# Designing a minibinder against RadC

The target is DNA repair protein RadC from Mitsuokella multacida, possibly a single domain: MSNMKTIIKRMSVQLVKESSHKYDVPRTLHSPEDAAEFIKSVIDFDTVPCELFIVVPIDSKSKPLCVTVVTKGTLNCSLVHPREVFQPCLLANAAACFVFHNHPSGDVTPSREDKAITERLVKAGHILDVPVLDHIIVGDNFYSFRTDGTERRCNIIW

The starting binder has 86 residues: GDDDDDDVTATVTSREEEVNANGFRLVHLTVDLRRPGEPDERLHFDMIFIPYPDDDDAVERMEAAINSPRAARLFAAMIAELRALS

Here is the predicted structure of the unmutated complex.
């Protein structure tokens, strides 16, 4: 049986882009476009055959503090627990966070489960005073729950 | 109440890191959480730190903050809230 801890550690080392500073990584995340550009500059999603769930704690000036790949066995959004998302935020002394996941198919259309985990994380963020500012799905392009979701009744109460 | 968090500790017991060709710091932390009347917990984190030219000690600052009484109180509060949600 494969050692899932060892597999996850190897994926983290291999996921990070080698040339992310070619045109400056965005230092502040003021829009979904900024956030999508940022995470694509850190993680090489073209090399990832599975869904990753990622949390990026930010400070009060919207500067990313770190990037954490939240993985638990076989990764999918239904297995993402608020504890794994917010523990890194508390470690980093975050004022807020962004969350991301990728669809290896390239199709960024959110599933019902994607909406459900977003709602749960937003609720937990309010309780912990680390608001989730957006959830962004990465594929061939990106989908922002905060900006793209409002017109299709995929509304999150932020 | 009896929310005295002075007995709660959070301690970074190991930090392992690799630096890739871009200067990203790939950090694995092990944090031991001790709370009165609860089993000890060992938490594992994999974190990627971005090498901003004007911020080269972010990992060290995070480690120092974790080892503070404030971090222990925040972890205890978070775990209590998450158990209530479960």
């Amino acid at each position: 049986m494969s050692n899932m801890k060892t597999i996850i550690k190897r994926m983290s080392v291999q996921l990070v882009k080698e040339s992310s500073h070619k045109y400056d990584v965005p230092r502040t995340l003021h829009s979904p476009e900024d956030a999508a550009e940022f995470i694509k500059s850190v993680i090489d999603f073209d090399t990832v055959p599975c869904e990753l769930f990622i949390v990026v704690p930010i400070d009060s000036k919207s500067k990313p503090l770190c990037v954490t790949v939240v993985t638990k066995g076989t990764l999918n959004c239904s297995l993402v627990h608020p504890r794994e998302v917010f523990q890194p935020c508390l470690l980093a002394n975050a004022a807020a966070c962004f969350v991301f996941h990728n669809h290896p198919s390239g199709d960024v259309t959110p599933s019902r489960e994607d909406k459900a985990i977003t709602e749960r994380l937003v609720k937990a963020g309010h309780i912990l005073d680390v608001p989730v500012l957006d959830h962004i799905i990465v594929g061939d392009n990106f989908y922002s729950f905060r900006t793209d979701g409002t017109e299709r009744r995929c509304n999150i109460i932020w | 109440g009896d929310d005295d968090d002075d007995d709660v500790t959070a301690t970074v017991t190991s930090r392992e890191e690799e630096v890739n060709a871009n200067g990203f710091r790939l950090v694995h932390l092990t944090v031991d959480l001790r709370r009165p009347g609860e089993p000890d917990e060992r938490l594992h984190f994999d974190m990627i730190f971005i090498p901003y030219p004007d911020d080269d000690d972010a990992v060290e600052r995070m480690e120092a903050a974790i080892n503070s009484p404030r971090a222990a109180r925040l972890f205890a509060a978070m775990i209590a809230e998450l158990r209530a949600l479960s």

The site spans the target's helical residues Ser12 and Val13, a strand around Val67, loops bearing Val16, Arg27 and Lys63, and a helical face including Leu91 and Ile127. All structures and binding effects here are computed, and only experiments could confirm them. Each step edits the incumbent, the best design so far; residues belong to the binder unless assigned to the target.

## Step 1: glutamate 18 to lysine, proline 51 to glutamine, methionine 62 to lysine, leucine 82 to glutamine

How does this compare with the start? It is a far poorer predicted binder, with no reliable placement. Helical Met62 and Leu82 had rested against target Leu91 and Pro82, respectively. Polar replacements probably suit these nonpolar partners badly, though no edit is tested alone.

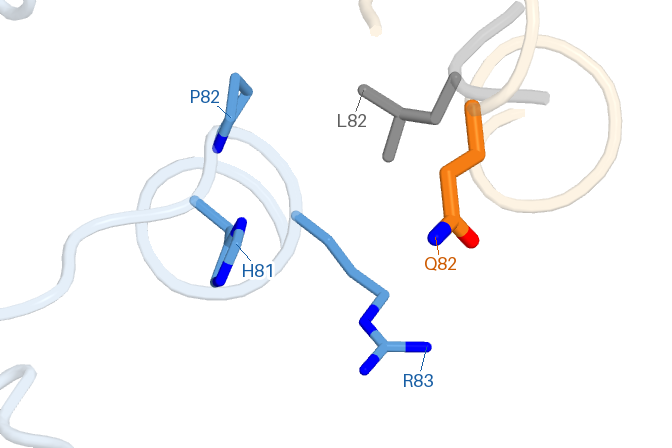
Leucine 82 to glutamine near target Pro82 and Arg83, with the old side chain gray, the new orange and target residues blue. Dashes in these pictures mark polar contacts in a single prediction; some don't hold up in repeat predictions, and the text doesn't count them.

## Step 2: glutamate 18 to isoleucine, alanine 65 to serine

What does this pair do? It is predicted to improve binding and becomes the incumbent. Glu18, on the first strand, only grazed target Lys9 and Val13, and Ile18 finds no lasting partner; Ser65, in the first helix, newly brushes target Leu91. Those contacts explain little, but elsewhere Leu26 gains target Val16, and Tyr52 gains target Val25 and a hydrogen bond to the backbone of target Pro26.

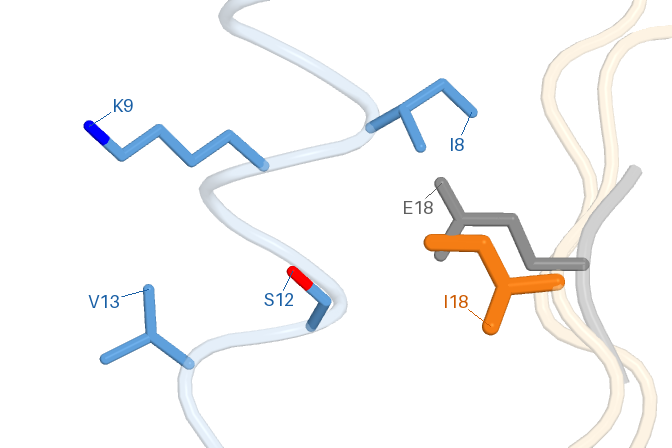
Glutamate 18 to isoleucine near target Lys9, Ser12 and Val13.

## Step 3: asparagine 22 to lysine, methionine 47 to threonine

How do these loop and strand edits fare? Predicted binding is reduced. Lys22 lacks the hydrogen bonds Asn22 made to the target backbone at Glu18 and Ser20. Thr47 bonds to the backbone of target Val69 but gives up methionine's packing against target Cys66, Pro88 and Leu91. The binder shifts and Ile48 loses its backbone pairing with target Val67, which may add to the cost.

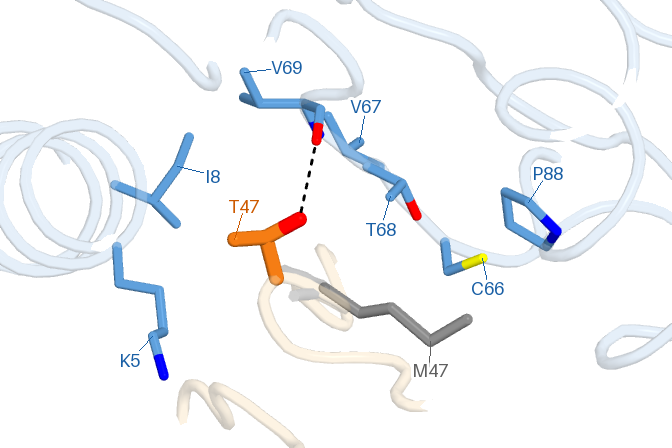
Methionine 47 to threonine near target Cys66, Val69 and Pro88.

## Step 4: asparagine 20 to serine, leucine 26 to glycine, isoleucine 50 to proline, arginine 83 to leucine

What happens to the incumbent's fit? The predicted effect is strongly negative, and the binder moves. Gly26 has no side chain to cover target Ser12 and Val16, and glycine tends to weaken strands. Pro50 keeps target Phe38 but trades target Val25 for Pro64. Asn20 and Arg83 had only glancing contacts, so the lost packing seems the likelier cause.

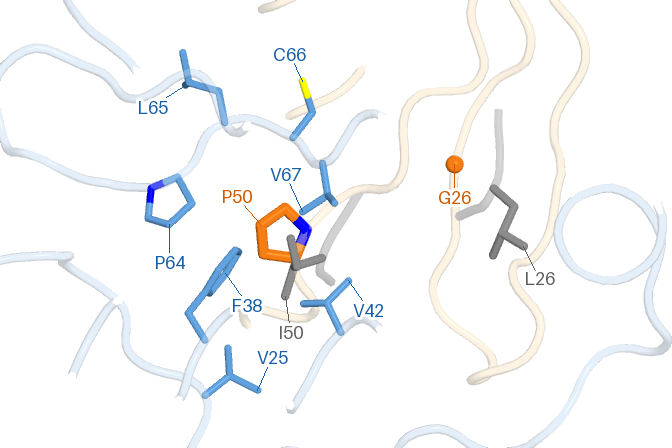
Isoleucine 50 to proline and leucine 26 to glycine, with target Val25, Phe38 and Pro64.

## Step 5: glutamate 16 to glutamine, proline 51 to leucine

Does the interface tolerate these? The pair is predicted to impair binding severely, leaving no dependable pose. Glu16 had no persistent partner, while Pro51 lay against target Lys22. Both designs replacing Pro51 lose their pose, hinting that its rigid ring shapes the loop.

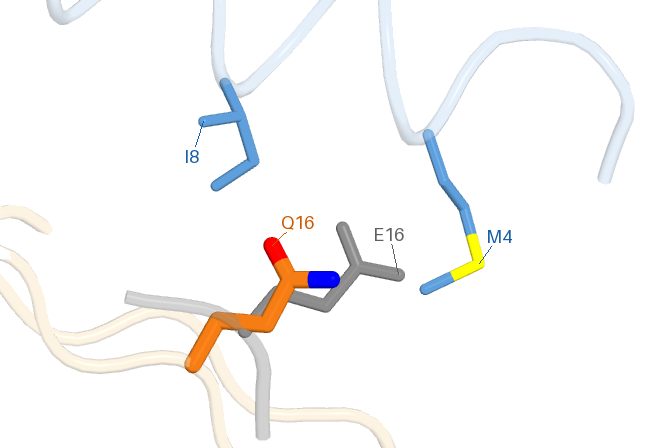
Glutamate 16 to glutamine near target Met4 and Ile8, with the variant laid onto the earlier pose.

## Step 6: glutamate 16 to glutamine, glutamate 41 to glutamine, isoleucine 79 to methionine, leucine 85 to phenylalanine

What is the net effect? The set is predicted to be deleterious. Gln16 reaches target Met4, Met79 retains target Gln87, and Phe85, on the second helix, spreads toward target Pro82, Arg120 and Lys123 while leaving Leu128. Neutral Gln41, however, cannot keep the salt bridge to target Arg83, a loss that may outweigh the added packing.

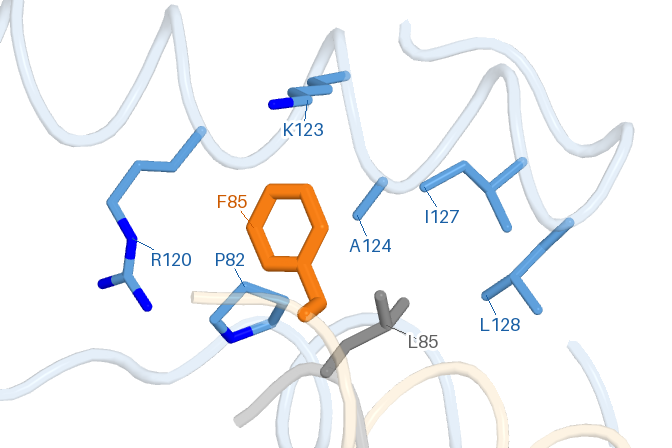
Leucine 85 to phenylalanine among target Pro82, Lys123, Ala124 and Ile127.

## Step 7: methionine 47 to glutamine, tyrosine 52 to arginine, methionine 62 to arginine, phenylalanine 75 to tyrosine

How does the site receive these side chains? Predicted binding is greatly reduced, and no convincing complex forms. Met47, Met62 and Phe75 all touched target Leu91, and each becomes more polar. Tyr52 lay against target Arg27 and Lys63, which could repel an arginine. Any of these may contribute.

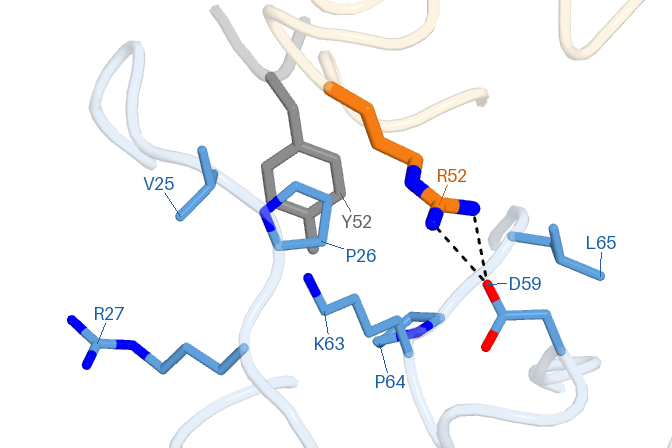
Tyrosine 52 to arginine near target Val25, Arg27 and Lys63.

## Step 8: glutamate 16 to methionine, methionine 78 to threonine

What comes of these exchanges? The result is a poorer predicted binder. Met16 gains target Met4 and Ile8, and Thr78 keeps target Leu90 and Leu128, so local contacts offer no clear explanation. Threonine's branching may suit the second helix poorly.

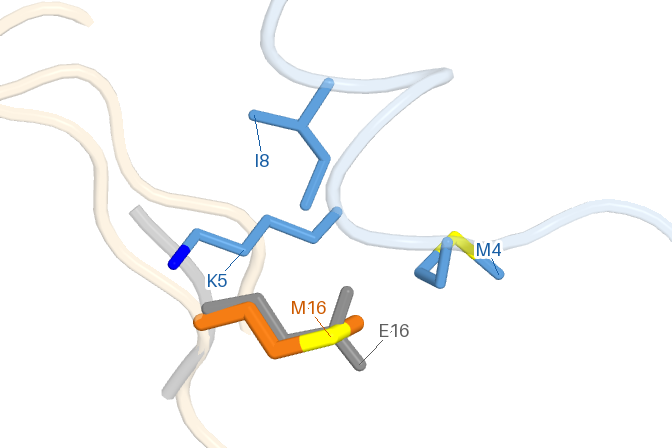
Glutamate 16 to methionine near target Met4, Lys5 and Ile8.

## Step 9: glutamate 16 to threonine, asparagine 22 to aspartate, leucine 26 to phenylalanine, isoleucine 66 to valine

Where do these edits leave the design? They are predicted to impair binding. Thr16 stays unengaged, Val66 keeps target Leu91, and Phe26 swaps target Ser12 for Val13. Asp22 bonds to target His21 instead of the backbone at target Glu18 and Ser20, perhaps because aspartate lacks asparagine's hydrogen-bond donor.

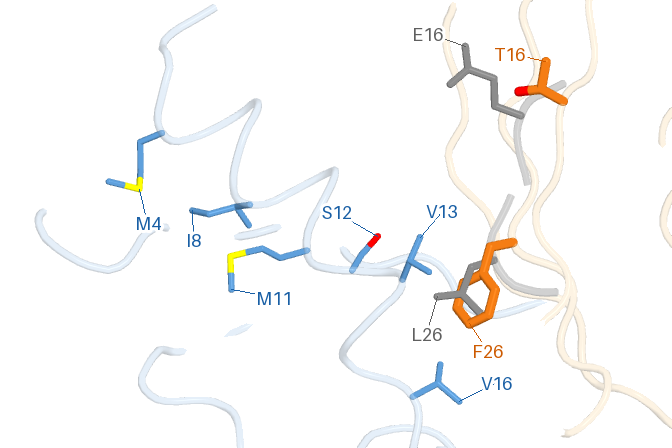
Leucine 26 to phenylalanine and glutamate 16 to threonine, with target Ile8, Ser12, Val13 and Val16.

## Step 10: leucine 26 to arginine, glutamate 41 to aspartate, tyrosine 52 to glutamate, methionine 78 to glutamate

What do these charged residues bring? The predicted effect is negative. Glu52 forms salt bridges with target Arg27 and Lys63, and Arg26 bonds to the target backbone at Arg10 and Val13. But Arg26 leaves target Val16, the shorter Asp41 loses target Arg83, and Glu78 loses target Leu128. The new polar contacts apparently cannot repay those losses.

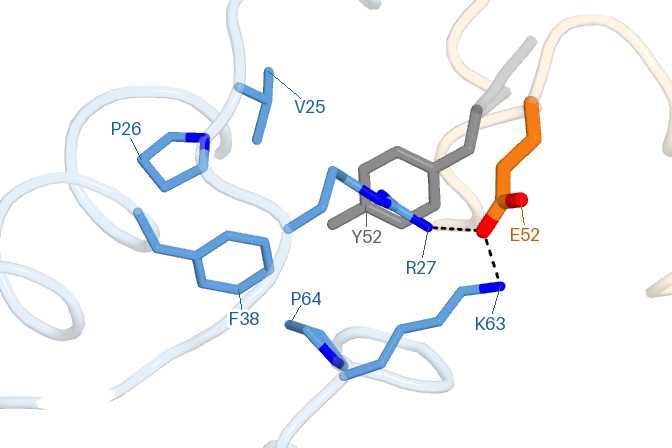
Tyrosine 52 to glutamate near target Arg27 and Lys63.

## Step 11: leucine 26 to methionine, methionine 78 to glutamate

How does this combination perform? It is a much poorer predicted binder and sits differently. Met26 leaves target Ser12 and Val16, while Glu78 abandons target Leu90 and Leu128 and merely grazes target Lys123. A carboxylate probably fits badly between leucines, although the edits cannot be separated.

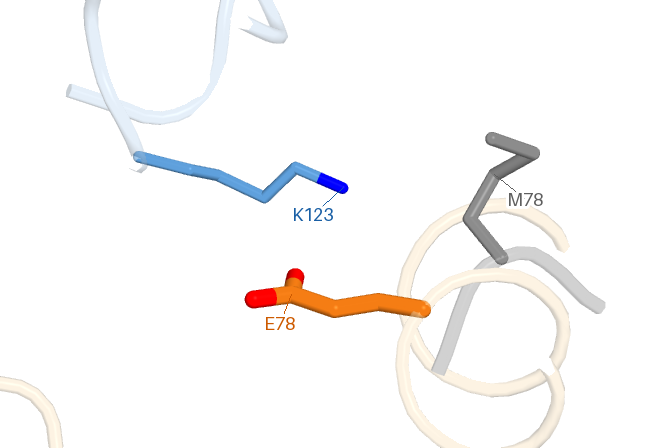
Methionine 78 to glutamate near target Lys123, with the old binder laid onto the new pose.

## Step 12: isoleucine 66 to tyrosine, arginine 83 to tyrosine

What do tyrosines do in these helices? They are predicted to be highly deleterious. Tyr66 still meets target Leu91, and Tyr83 turns a faint touch on target Arg83 into packing. Neither explains the drop, though their bulk may disturb the wider fit: Asn22 loses its bond to target Ser20, and Tyr52 its bond to target Pro26.

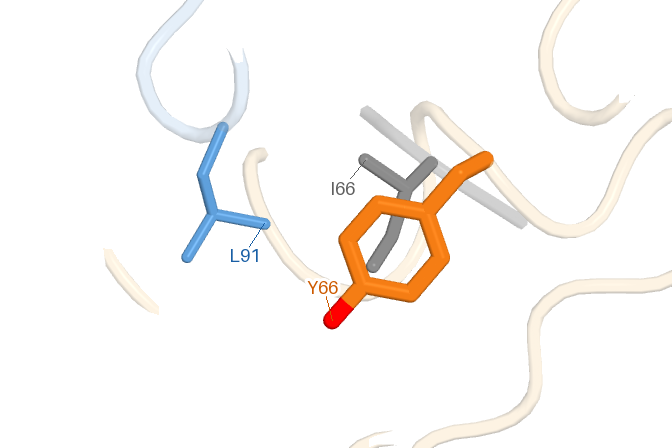
Isoleucine 66 to tyrosine beside target Leu91.

## Step 13: leucine 26 to phenylalanine, arginine 42 to valine, alanine 84 to aspartate, serine 86 to glutamine

How do these compare with the incumbent? Predicted binding is reduced. Phe26 adds target Val13 to leucine's contacts, while Val42 and Asp84 make no lasting contact. At the chain's end, Gln86 lacks the backbone hydrogen bond Ser86 made to target Arg120, and Met47 loses target Pro88. No single cause stands out.

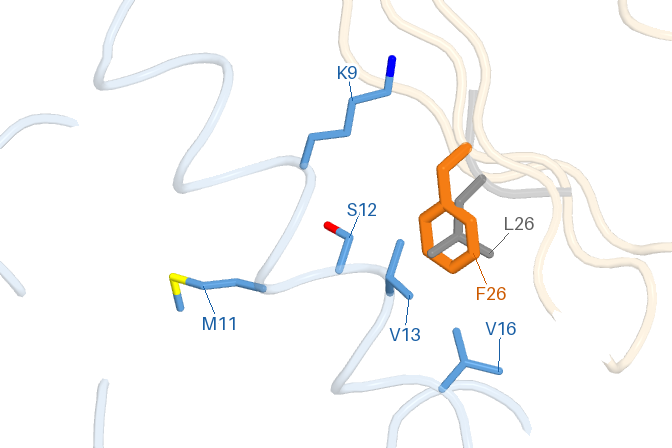
Leucine 26 to phenylalanine near target Ser12, Val13 and Val16.

## Step 14: serine 14 to methionine, isoleucine 18 to threonine, phenylalanine 45 to tryptophan, tyrosine 52 to glutamate

What follows from these replacements? The predicted effect is sharply negative, with a shifted pose. Positions 14 and 18 remain unengaged, and Trp45 keeps phenylalanine's partners, target Gln87, Pro88 and Leu91. Glu52 pairs with target Lys63 but gives up tyrosine's hold on target Val25, Pro26 and Arg27. As in step 10, charge pairing may be a poor substitute for the ring.

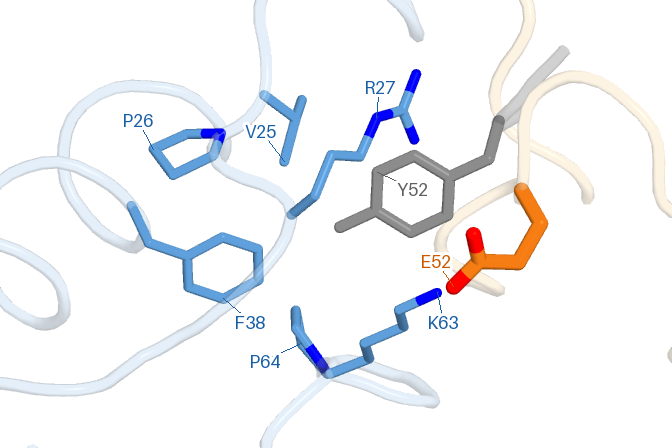
Tyrosine 52 to glutamate with target Val25, Pro26, Arg27 and Lys63.

## Step 15: glutamate 16 to aspartate, leucine 85 to alanine

What does shortening these side chains do? It is predicted to impair binding. Asp16 picks up target Lys9, but Ala85 only skims target Ile127, where leucine covered target Ala124, Ile127 and Leu128. Uncovering that nonpolar patch is the likelier cost.

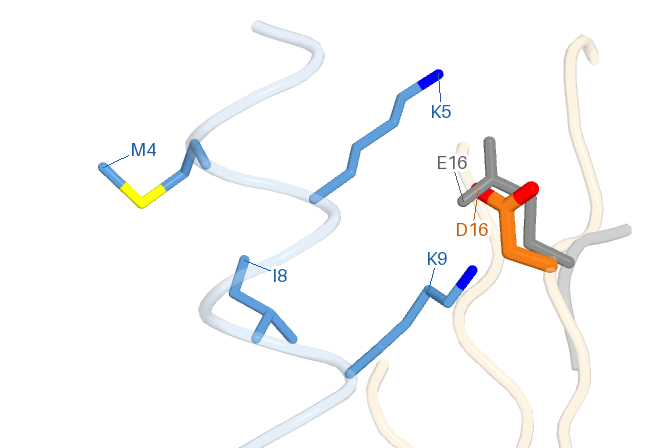
Glutamate 16 to aspartate near target Lys5, Ile8 and Lys9.

## Step 16: phenylalanine 75 to leucine, isoleucine 79 to glutamine, glutamate 81 to lysine, serine 86 to asparagine

How do these edits along the second helix and tail fare? They are predicted to be beneficial, giving a new incumbent. Leu75 keeps target Leu91 and exchanges target Leu90 for Gln87. Gln79 leaves target Gln87 and brushes target Arg83, Lys81 still meets target Leu128, and Asn86 loses the bond to target Arg120. Elsewhere, Asp46 gains backbone pairing with target Val69 and Ile48 reaches target Val42, while Met47 loses target Cys66 and Leu91. The helix may now let the strand settle better, but no edit can claim the credit alone.

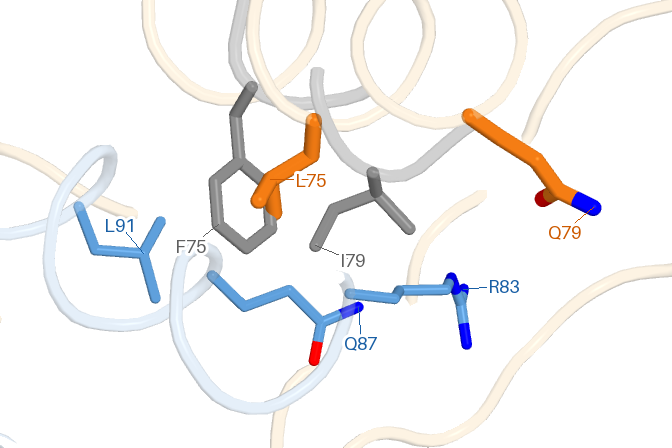
Phenylalanine 75 to leucine and isoleucine 79 to glutamine near target Arg83, Gln87 and Leu91, with the old binder laid onto the new pose.

## What the target wants

The best design carries the edits of steps 2 and 16, and is a far better predicted binder than the start, with a confidently modelled interface: GDDDDDDVTATVTSREEIVNANGFRLVHLTVDLRRPGEPDERLHFDMIFIPYPDDDDAVERMEASINSPRAARLLAAMQAKLRALN

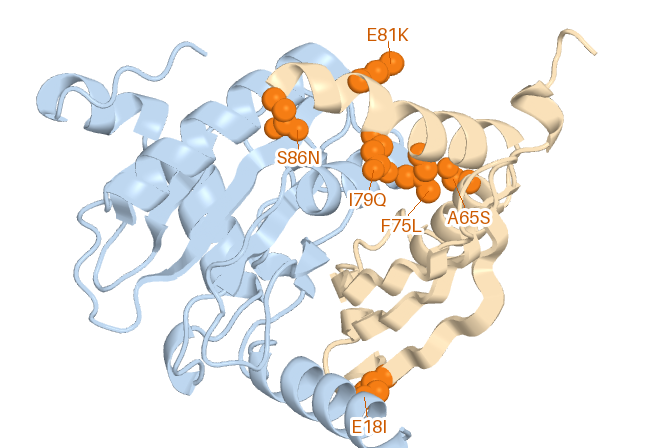
The final complex, with the target pale blue, the binder pale orange and side chains differing from the start as orange spheres.

Since edits always came in groups, advice on individual positions is inferred. The predictions favor backbone pairing of Asp46 and Ile48 with target Val69 and Val67, flanked by nonpolar side chains. Phe45, Met62, Ile66 and Leu75 surround target Leu91; Phe24 and Leu26 cover target Val16; and Met78, Leu82 and Leu85 fill the surface between target Pro82 and Leu128.

At the edges, they favor Asn22's amide against the target backbone, Pro51 and aromatic Tyr52 in the loop, and acidic Glu41, Asp54 and Asp55 opposite target Arg83, Arg27 and Lys63, respectively. Glu16, which finally pairs with target Lys5, and Leu26 appear best kept, as every design replacing either fares worse. The predictions argue against putting charge on the nonpolar patches, shrinking the side chains that cover them, or adding bulk simply to gain contacts.